Mutations in a nanobody designed against ribosomal protein bL27

The target was the large ribosomal subunit protein bL27.

Target sequence: MAHKKGQGSVKNGRDSKPKRRGVKIYGGQAVKQSGIIVVQCGTKYAPGRFVRRASNDFLYATTAGKVYFDQGGKRVNVTPDDATVTTV

Starting nanobody, numbered sequentially rather than by an antibody scheme: QVQLQESGGGLVQAGGSLRLSCAASGQTFSISYMGWFRQAPGKEREFVALIRLRGGKTYYADSVQGRFTISRDNAETTVYLQMNSLKPEDTAVYYCAAYEAGASGLIITRQYWGQGTQVTVSS

Structure prediction before any mutation:
Amino acid sequence: MAHKKGQGSVKNGRDSKPKRRGVKIYGGQAVKQSGIIVVQCGTKYAPGRFVRRASNDFLYATTAGKVYFDQGGKRVNVTPDDATVTTV
Amino acid sequence: QVQLQESGGGLVQAGGSLRLSCAASGQTFSISYMGWFRQAPGKEREFVALIRLRGGKTYYADSVQGRFTISRDNAETTVYLQMNSLKPEDTAVYYCAAYEAGASGLIITRQYWGQGTQVTVSS
Repeated sequence: MAHKKGQGSVKNGRDSKPKRRGVKIYGGQAVKQSGIIVVQCGTKYAPGRFVRRASNDFLYATTAGKVYFDQGGKRVNVTPDDATVTTV
Repeated sequence: QVQLQESGGGLVQAGGSLRLSCAASGQTFSISYMGWFRQAPGKEREFVALIRLRGGKTYYADSVQGRFTISRDNAETTVYLQMNSLKPEDTAVYYCAAYEAGASGLIITRQYWGQGTQVTVSS
């Protein structure tokens, strides 16, 4: 829902800044194996590579690494610190 | 910049109780969640319990639901894990964790871990 300010103002050229649309850029943070990445109740974010969903819907890392998001910020992944780690 | 100090581990008979404590110090103003994980020998570290410091909402692993209770001290950045009805399978090193979260409170942006405290439950 993009109802943040920016009421379609007539003033052009001003910085009615689209960057206030509430988009948060996450990623790059380090995680340890079994570390929580997302606290949620439900499936707002989906698990991707080297991420699992717990029964309470938390998303956690299966290996140590760095977090990144894809699929428009909805899927959470980890790039392993050890490049030889494979998905089991 | 945040240090976690665990205490309260030890040896206890099955059916008994223990209370773990974790005190956070340093730059604690940005911590959103604190909680507990555990790791038995040869197994992956697993989630046990988490509490959101604002509002006090709690979360538990299925394996400890109804037996363990996480709580906090409002005056200090300290959390407790009351462990009742302990079973030999609860034997593990218990680690305290603290998490910073983004503005929504959903995405963890930084994590801190304690050194661990041993809990041994004898049959």

All structures were computer models, and all effects on binding were predicted from them rather than measured.

The Tyr99→Trp mutant was predicted to bind far less tightly than the reference, initially the starting nanobody. In the binder's CDR3 loop, Tyr99 had rested against target Ile36 and hydrogen-bonded to its backbone. The mutant could not be placed reliably on the target, perhaps because the larger indole ring did not fit.

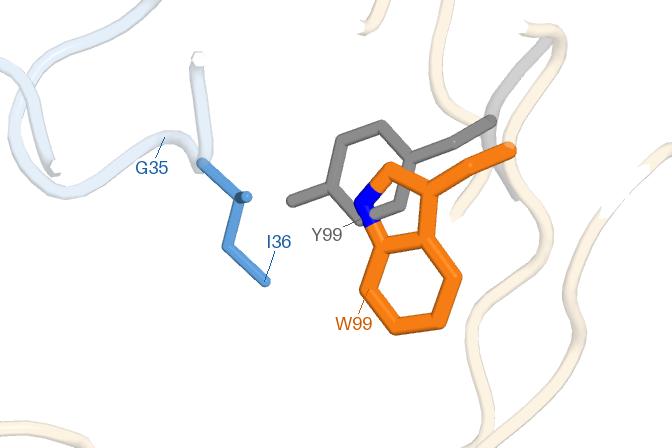
Tyr99→Trp, with the old side chain in gray, the new one in orange, and target Gly35 and Ile36 in blue. Dashes in these pictures mark polar contacts in a single prediction; a bond that most other predictions lack is treated as absent in the text.

The Leu106→Trp mutant was a weaker predicted binder than the reference. This CDR3 position kept its main-chain hydrogen bond with target Val39 and its contact with Lys44, and the indole also reached target Gln40 and Tyr45. Binder Ile108 gained contact with target Val39. The broader contact left the loss unexplained.

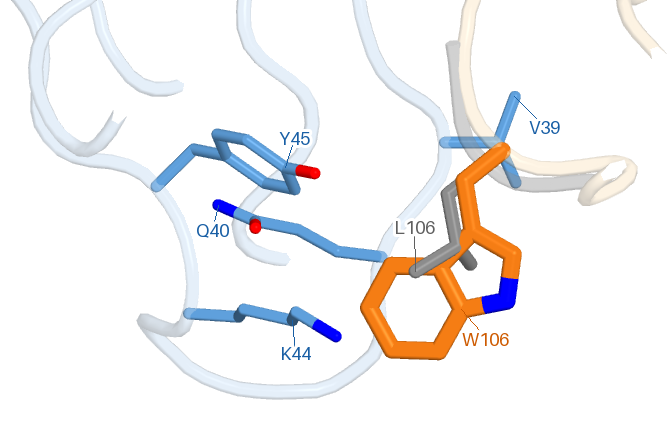
Leu106→Trp beside target Val39, Gln40, Lys44 and Tyr45.

Tyr99→Arg with Gly102→Ala made for a far worse predicted binder, with no dependable placement on the target. Gly102, in CDR3, had only grazed target Tyr26. Putting a flexible, charged side chain beside the target's nonpolar Ile36 seemed the likelier cause, although the mutations were not separated.

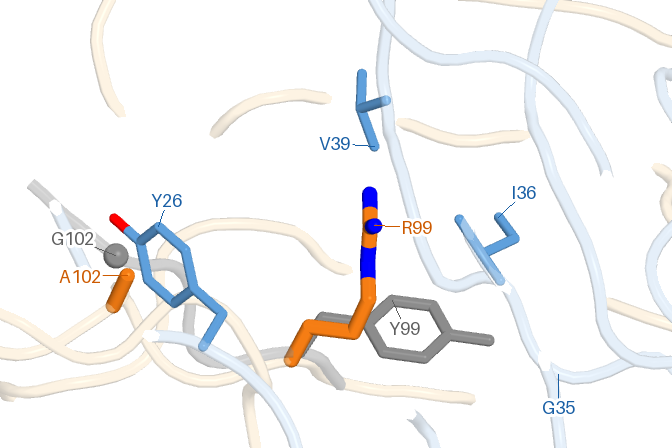
Tyr99→Arg and Gly102→Ala laid onto the reference pose, with target Tyr26, Gly35, Ile36 and Val39.

Leu50→Pro pushed predicted binding sharply downward. The CDR2 leucine had lain against target Ile36 and Phe58, and without it no convincing complex emerged. Proline has a shorter reach and no backbone amide hydrogen, so it may have both removed hydrophobic contact and distorted the binder's strand.

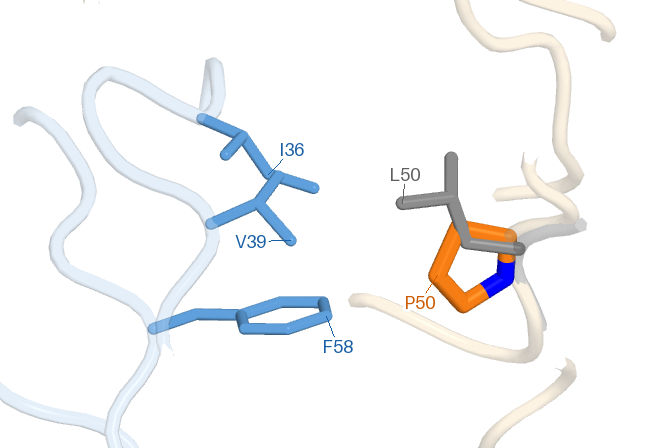
Leu50→Pro laid onto the reference pose, with target Ile36, Val39 and Phe58.

The mutant carrying Tyr33→Glu and Thr109→Ser was expected to bind much less tightly than the reference. Tyr33 in CDR1 had covered target Val39, and Thr109 in CDR3 had met target Tyr26. The new binding geometry was uncertain. A carboxylate beside valine was plausibly costly, but losing threonine's methyl group could also have contributed.

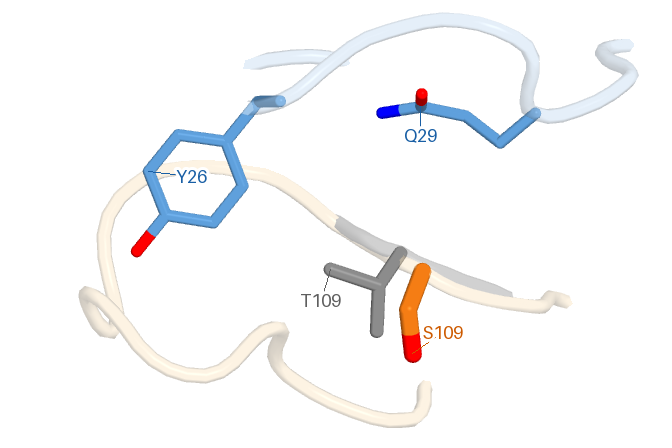
Thr109→Ser laid onto the reference pose, with target Tyr26 and Gln29.

The Gly105→Ser, Leu106→Thr mutant was about level with the reference in predicted binding and was not kept. In CDR3, Ser105 skimmed target Val39 as glycine had. Thr106 preserved the main-chain bond to Val39 while its side chain met target Tyr45 instead of Lys44. The position apparently tolerated a small, β-branched residue.

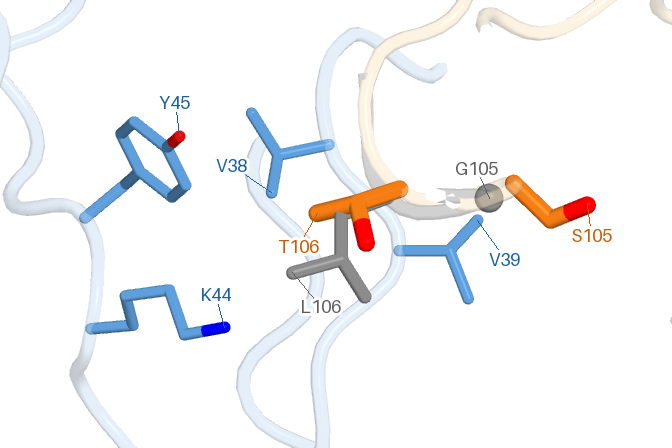
Gly105→Ser and Leu106→Thr beside target Val38, Val39, Lys44 and Tyr45.

Against the target, Tyr59→Trp with Ile107→Leu made for a worse modelled binder. In CDR2, Trp59 retained tyrosine's contacts with target Val39 and Phe58 and added Asn56, while binder Asp62 lost its hydrogen bond to target Ser55. In CDR3, Leu107 still met target Tyr45 and Phe69 but gave up Tyr26 and Val38. Isoleucine's branching may have fitted this largely aromatic site better, though neither mutation was tested alone.

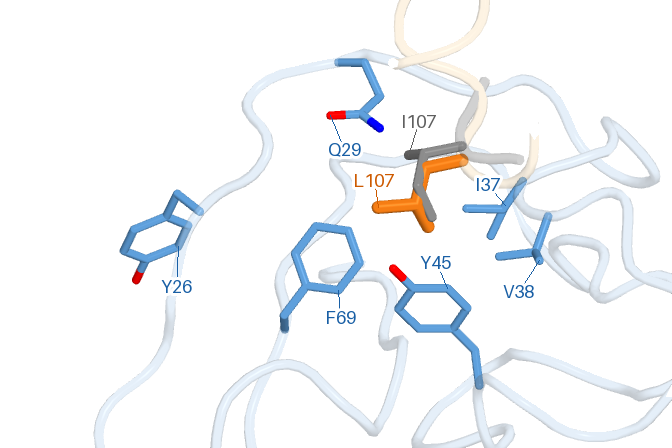
Ile107→Leu among target Tyr26, Gln29, Ile37, Val38, Tyr45 and Phe69.

Leu106→Ile with Thr109→Leu pushed predicted binding upward, and this mutant became the reference. Ile106 kept the main-chain bond with target Val39 and exchanged target Lys44 for Tyr45, while Leu109 lay against target Tyr26 as threonine had. More hydrocarbon against these two rings may have helped. The move to Tyr45 seemed insufficient in itself, since Thr106 had made it in a mutant that gained nothing.

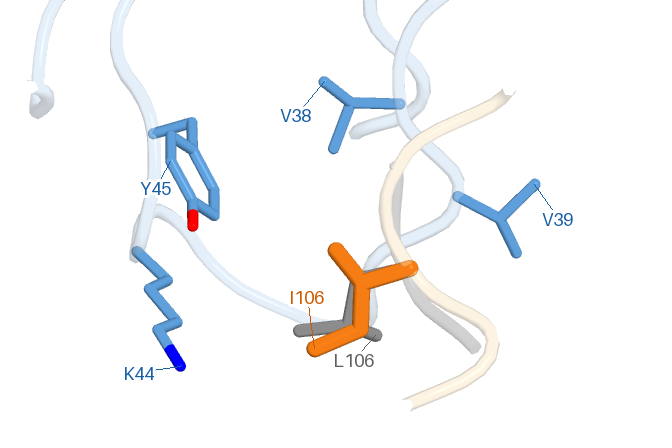
Leu106→Ile beside target Val38, Val39, Lys44 and Tyr45.

The Leu109→Asp mutant was computed to bind far less tightly than the reference. Aspartate formed a salt bridge with target Lys24 but abandoned leucine's contact with target Tyr26. The ion pair presumably failed to repay the lost packing and the cost of drawing a carboxylate partly out of water.

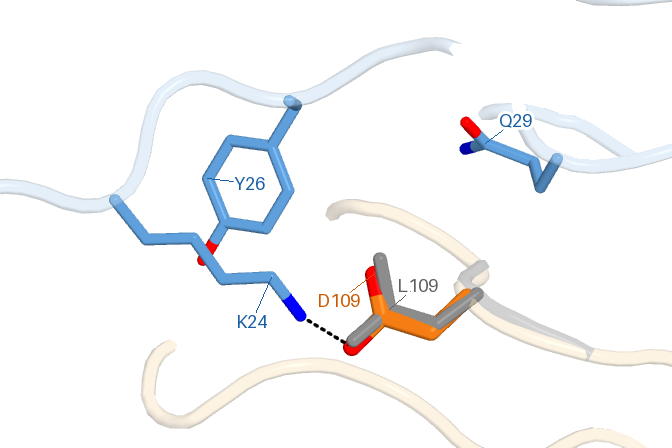
Leu109→Asp beside target Lys24, Tyr26 and Gln29.

The Tyr59→Trp, Gly102→Asp mutant was a stronger predicted binder than the reference and replaced it. Trp59 presented a larger ring to the same target residues, Val39 and Phe58. Asp102 pressed against target Tyr26 and hydrogen-bonded to it, where glycine had hardly made contact. Either mutation could have supplied the gain, but the result cast further suspicion on Leu107 in the earlier pairing with Trp59.

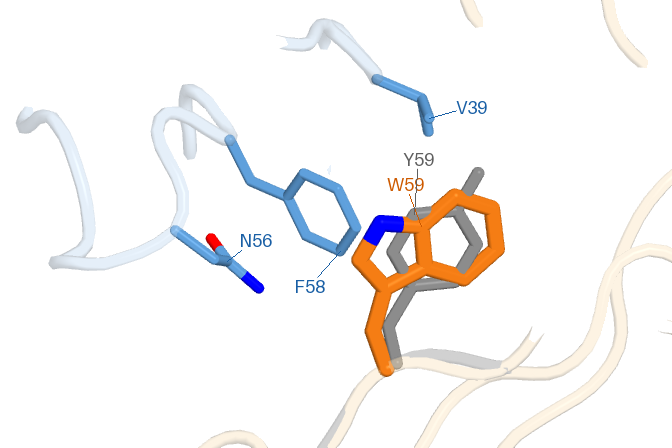
Tyr59→Trp beside target Val39, Asn56 and Phe58.

Asp102→Glu with Leu109→Gly made for a far worse predicted binder. Both positions had engaged target Tyr26, but Glu102 only brushed it, without the hydrogen bond, and Gly109 made no lasting contact. Binder Ile107 also left Tyr26, and hydrogen bonds from binder Ile108 to target Gln29 and from binder Gln111 to the backbone of target Lys32 disappeared. These spreading losses suggested a loosened CDR3, possibly through glycine's flexibility.

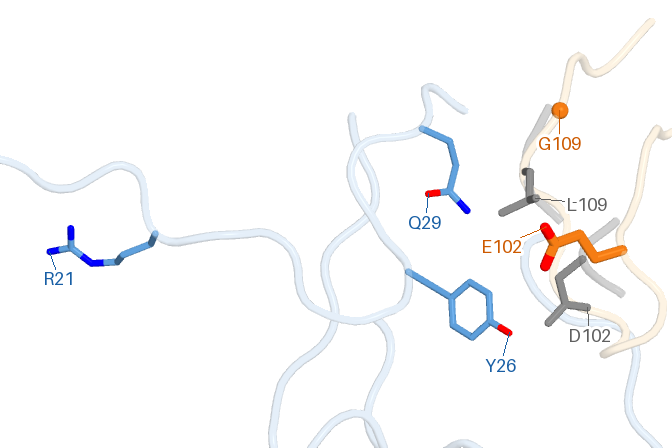
Asp102→Glu and Leu109→Gly with target Arg21, Tyr26 and Gln29.

Leu50→Ile with Leu109→Val moved predicted binding downward. Ile50 held target Phe58 but lost Ile36, and Val109 left target Tyr26 for a glancing contact with Gln29. Binder Phe47 also parted from target Phe58, although binder Ile108 gained target Val39. Both replacements were hydrophobic, so shape and reach were the probable difficulty.

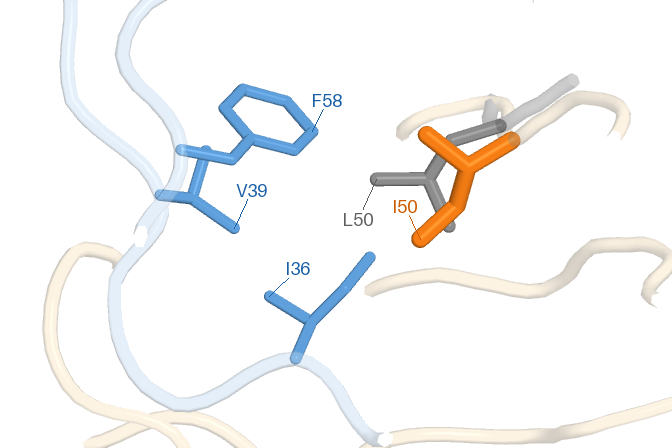
Leu50→Ile beside target Ile36, Val39 and Phe58.

The mutant combining Tyr99→Asp and Leu109→Gly was predicted to bind much less tightly than the reference. It lacked the side chains that had met target Ile36 and Tyr26, and no trustworthy arrangement of the complex was found. Both a charge at binder position 99 and glycine at 109 had accompanied large losses before, so either could have been responsible.

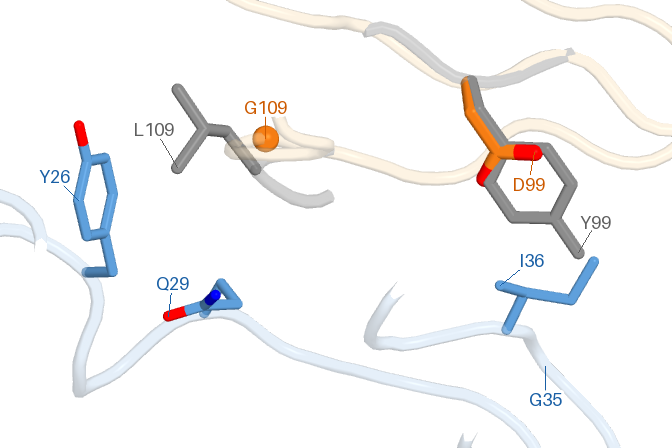
Tyr99→Asp and Leu109→Gly laid onto the reference pose, with target Tyr26, Gln29, Gly35 and Ile36.

The Asp102→His, Ile106→Leu mutant was a weaker computed binder than the reference. Histidine preserved both the hydrogen bond and the packing with target Tyr26. Leu106 kept its main-chain bond with target Val39 but returned from target Tyr45 to Lys44. This was consistent with a preference for isoleucine, without excluding a cost from histidine.

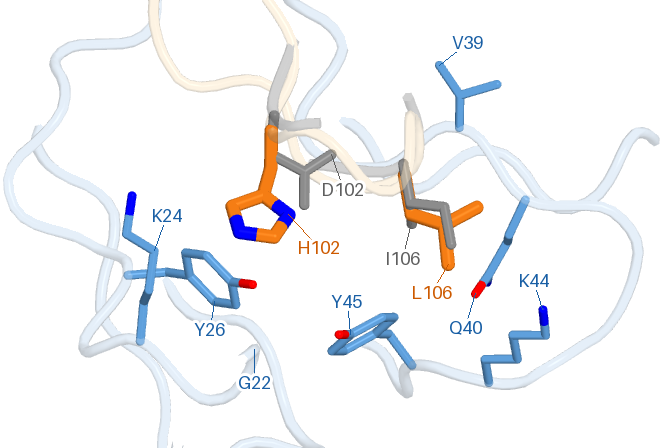
Asp102→His and Ile106→Leu with target Gly22, Lys24, Tyr26, Val39, Gln40, Lys44 and Tyr45.

Against the target, Tyr99→Phe made for a better predicted binder, which became the reference. Removing the hydroxyl sacrificed the hydrogen bond to the backbone of target Ile36, but the ring stayed against that residue. In the binder's framework, Phe37 gained contact with target Ser34, the Arg45 backbone bonded to target Gln33, and Asp62 bonded to target Ser55. The ring thus appeared to be the useful part of tyrosine, and shedding the hydroxyl may have let the neighbouring surfaces settle together.

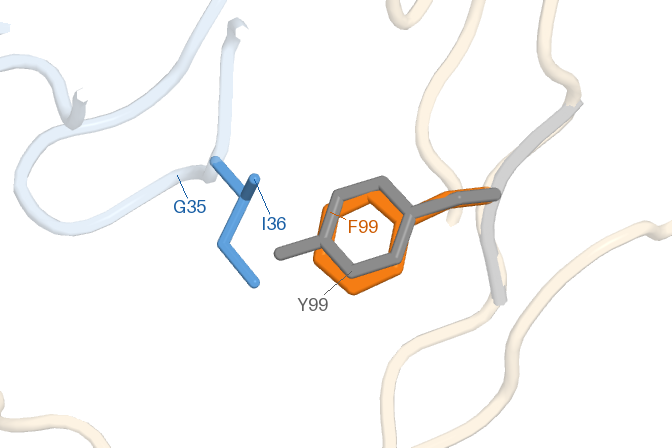
Tyr99→Phe beside target Gly35 and Ile36.

Asp102→Glu with Leu109→Thr left predicted binding about where it was, and the reference stood. Glu102 lost the hydrogen bond to target Tyr26 but remained against it. In this reference Leu109 only grazed target Tyr26 and Gln29, and Thr109 still grazed the latter, so little packing was given up. Tolerance of glutamate here pointed to glycine as the problem in the earlier Glu102 mutant, although the backgrounds differed.

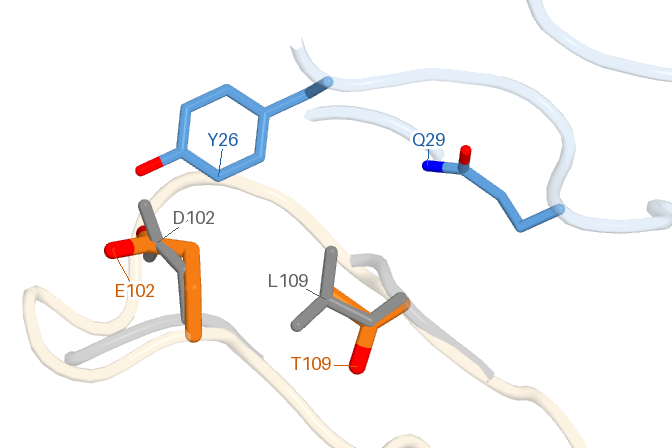
Asp102→Glu and Leu109→Thr with target Tyr26 and Gln29.

The Tyr33→Ile, Trp59→Val mutant was expected to bind far less tightly than the reference. Ile33 maintained contact with target Val39, whereas Val59 lost target Val39 and Phe58 and scarcely reached Cys41. Binder Phe37 lost target Ser34, and binder Arg45 lost its bonds to target Gln33. New contacts from binder Phe47, Ile108 and Gln111 to target Asn56, Val39 and Ile36, respectively, did not compensate. Removing the two aromatic rings seemed to have shifted the interface, with the clearer local damage at position 59.

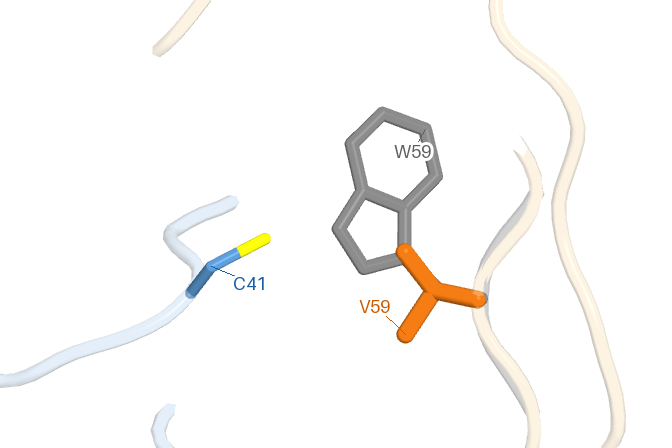
Trp59→Val near target Cys41, with the reference binder laid onto the mutant's pose.

The Lys57→Arg, Trp59→Tyr mutant was little different from the reference in predicted binding and was not adopted. At CDR2 position 57, either basic residue only brushed target Cys41. Tyr59 kept target Phe58 while losing Val39. An aromatic ring against Phe58 therefore seemed sufficient, hinting that Asp102 had contributed to the earlier gain shared with Trp59.

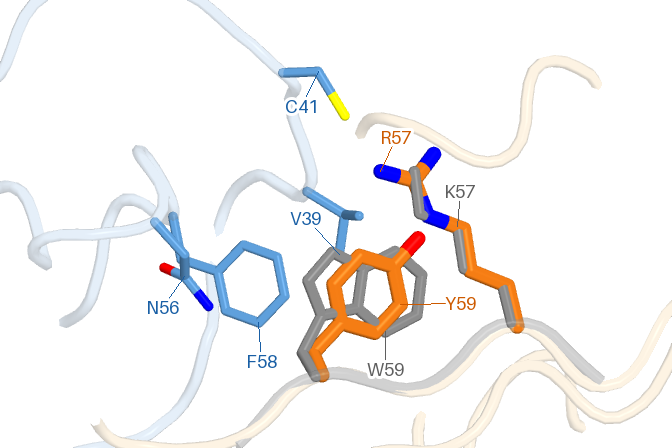
Lys57→Arg and Trp59→Tyr with target Val39, Cys41, Asn56 and Phe58.

The best design carried Tyr59→Trp, Tyr99→Phe, Gly102→Asp, Leu106→Ile and Thr109→Leu. Its interface was modelled with confidence, and its predicted binding was far better than that of the starting nanobody.

Final sequence: QVQLQESGGGLVQAGGSLRLSCAASGQTFSISYMGWFRQAPGKEREFVALIRLRGGKTWYADSVQGRFTISRDNAETTVYLQMNSLKPEDTAVYYCAAFEADASGIIILRQYWGQGTQVTVSS

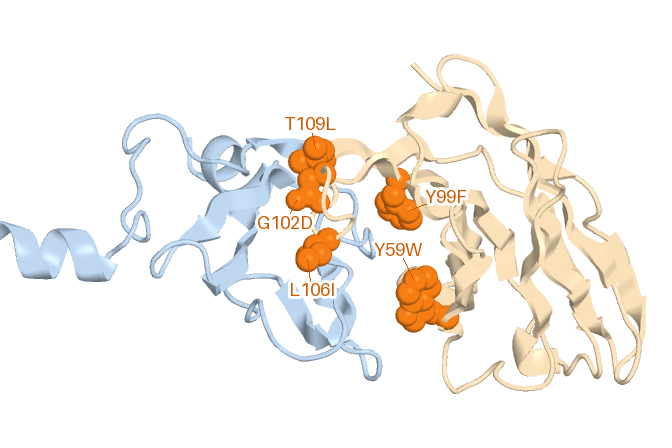
The final complex, with the target in pale blue, the binder in pale orange, and side chains that differ from the start as orange spheres.

Overall, the predictions favored a binder that covered target Ile36, Val39 and Phe58 with well-fitted nonpolar and aromatic side chains: phenylalanine at 99, leucine at 50 and tryptophan or tyrosine at 59, supported by the retained Tyr33, Phe37 and Phe47. In CDR3, the favored design had isoleucines at 106 and 108, whose backbones paired with target Val39 and Ile37, and at 107, among target Tyr26, Tyr45 and Phe69. Near target Tyr26, binder Asp102 with Leu109 served about as well as Glu102 with Thr109.

The predictions disfavored tryptophan at binder position 99 or 106, proline at 50 and aspartate at 109. On the less certain evidence of paired mutations, they also argued against a charge at 33 or 99, glycine at 109, a small residue at 59 and altered branching at 50 or 107. Close fit to the target's nonpolar surface appeared to count for more than added bulk or a new salt bridge.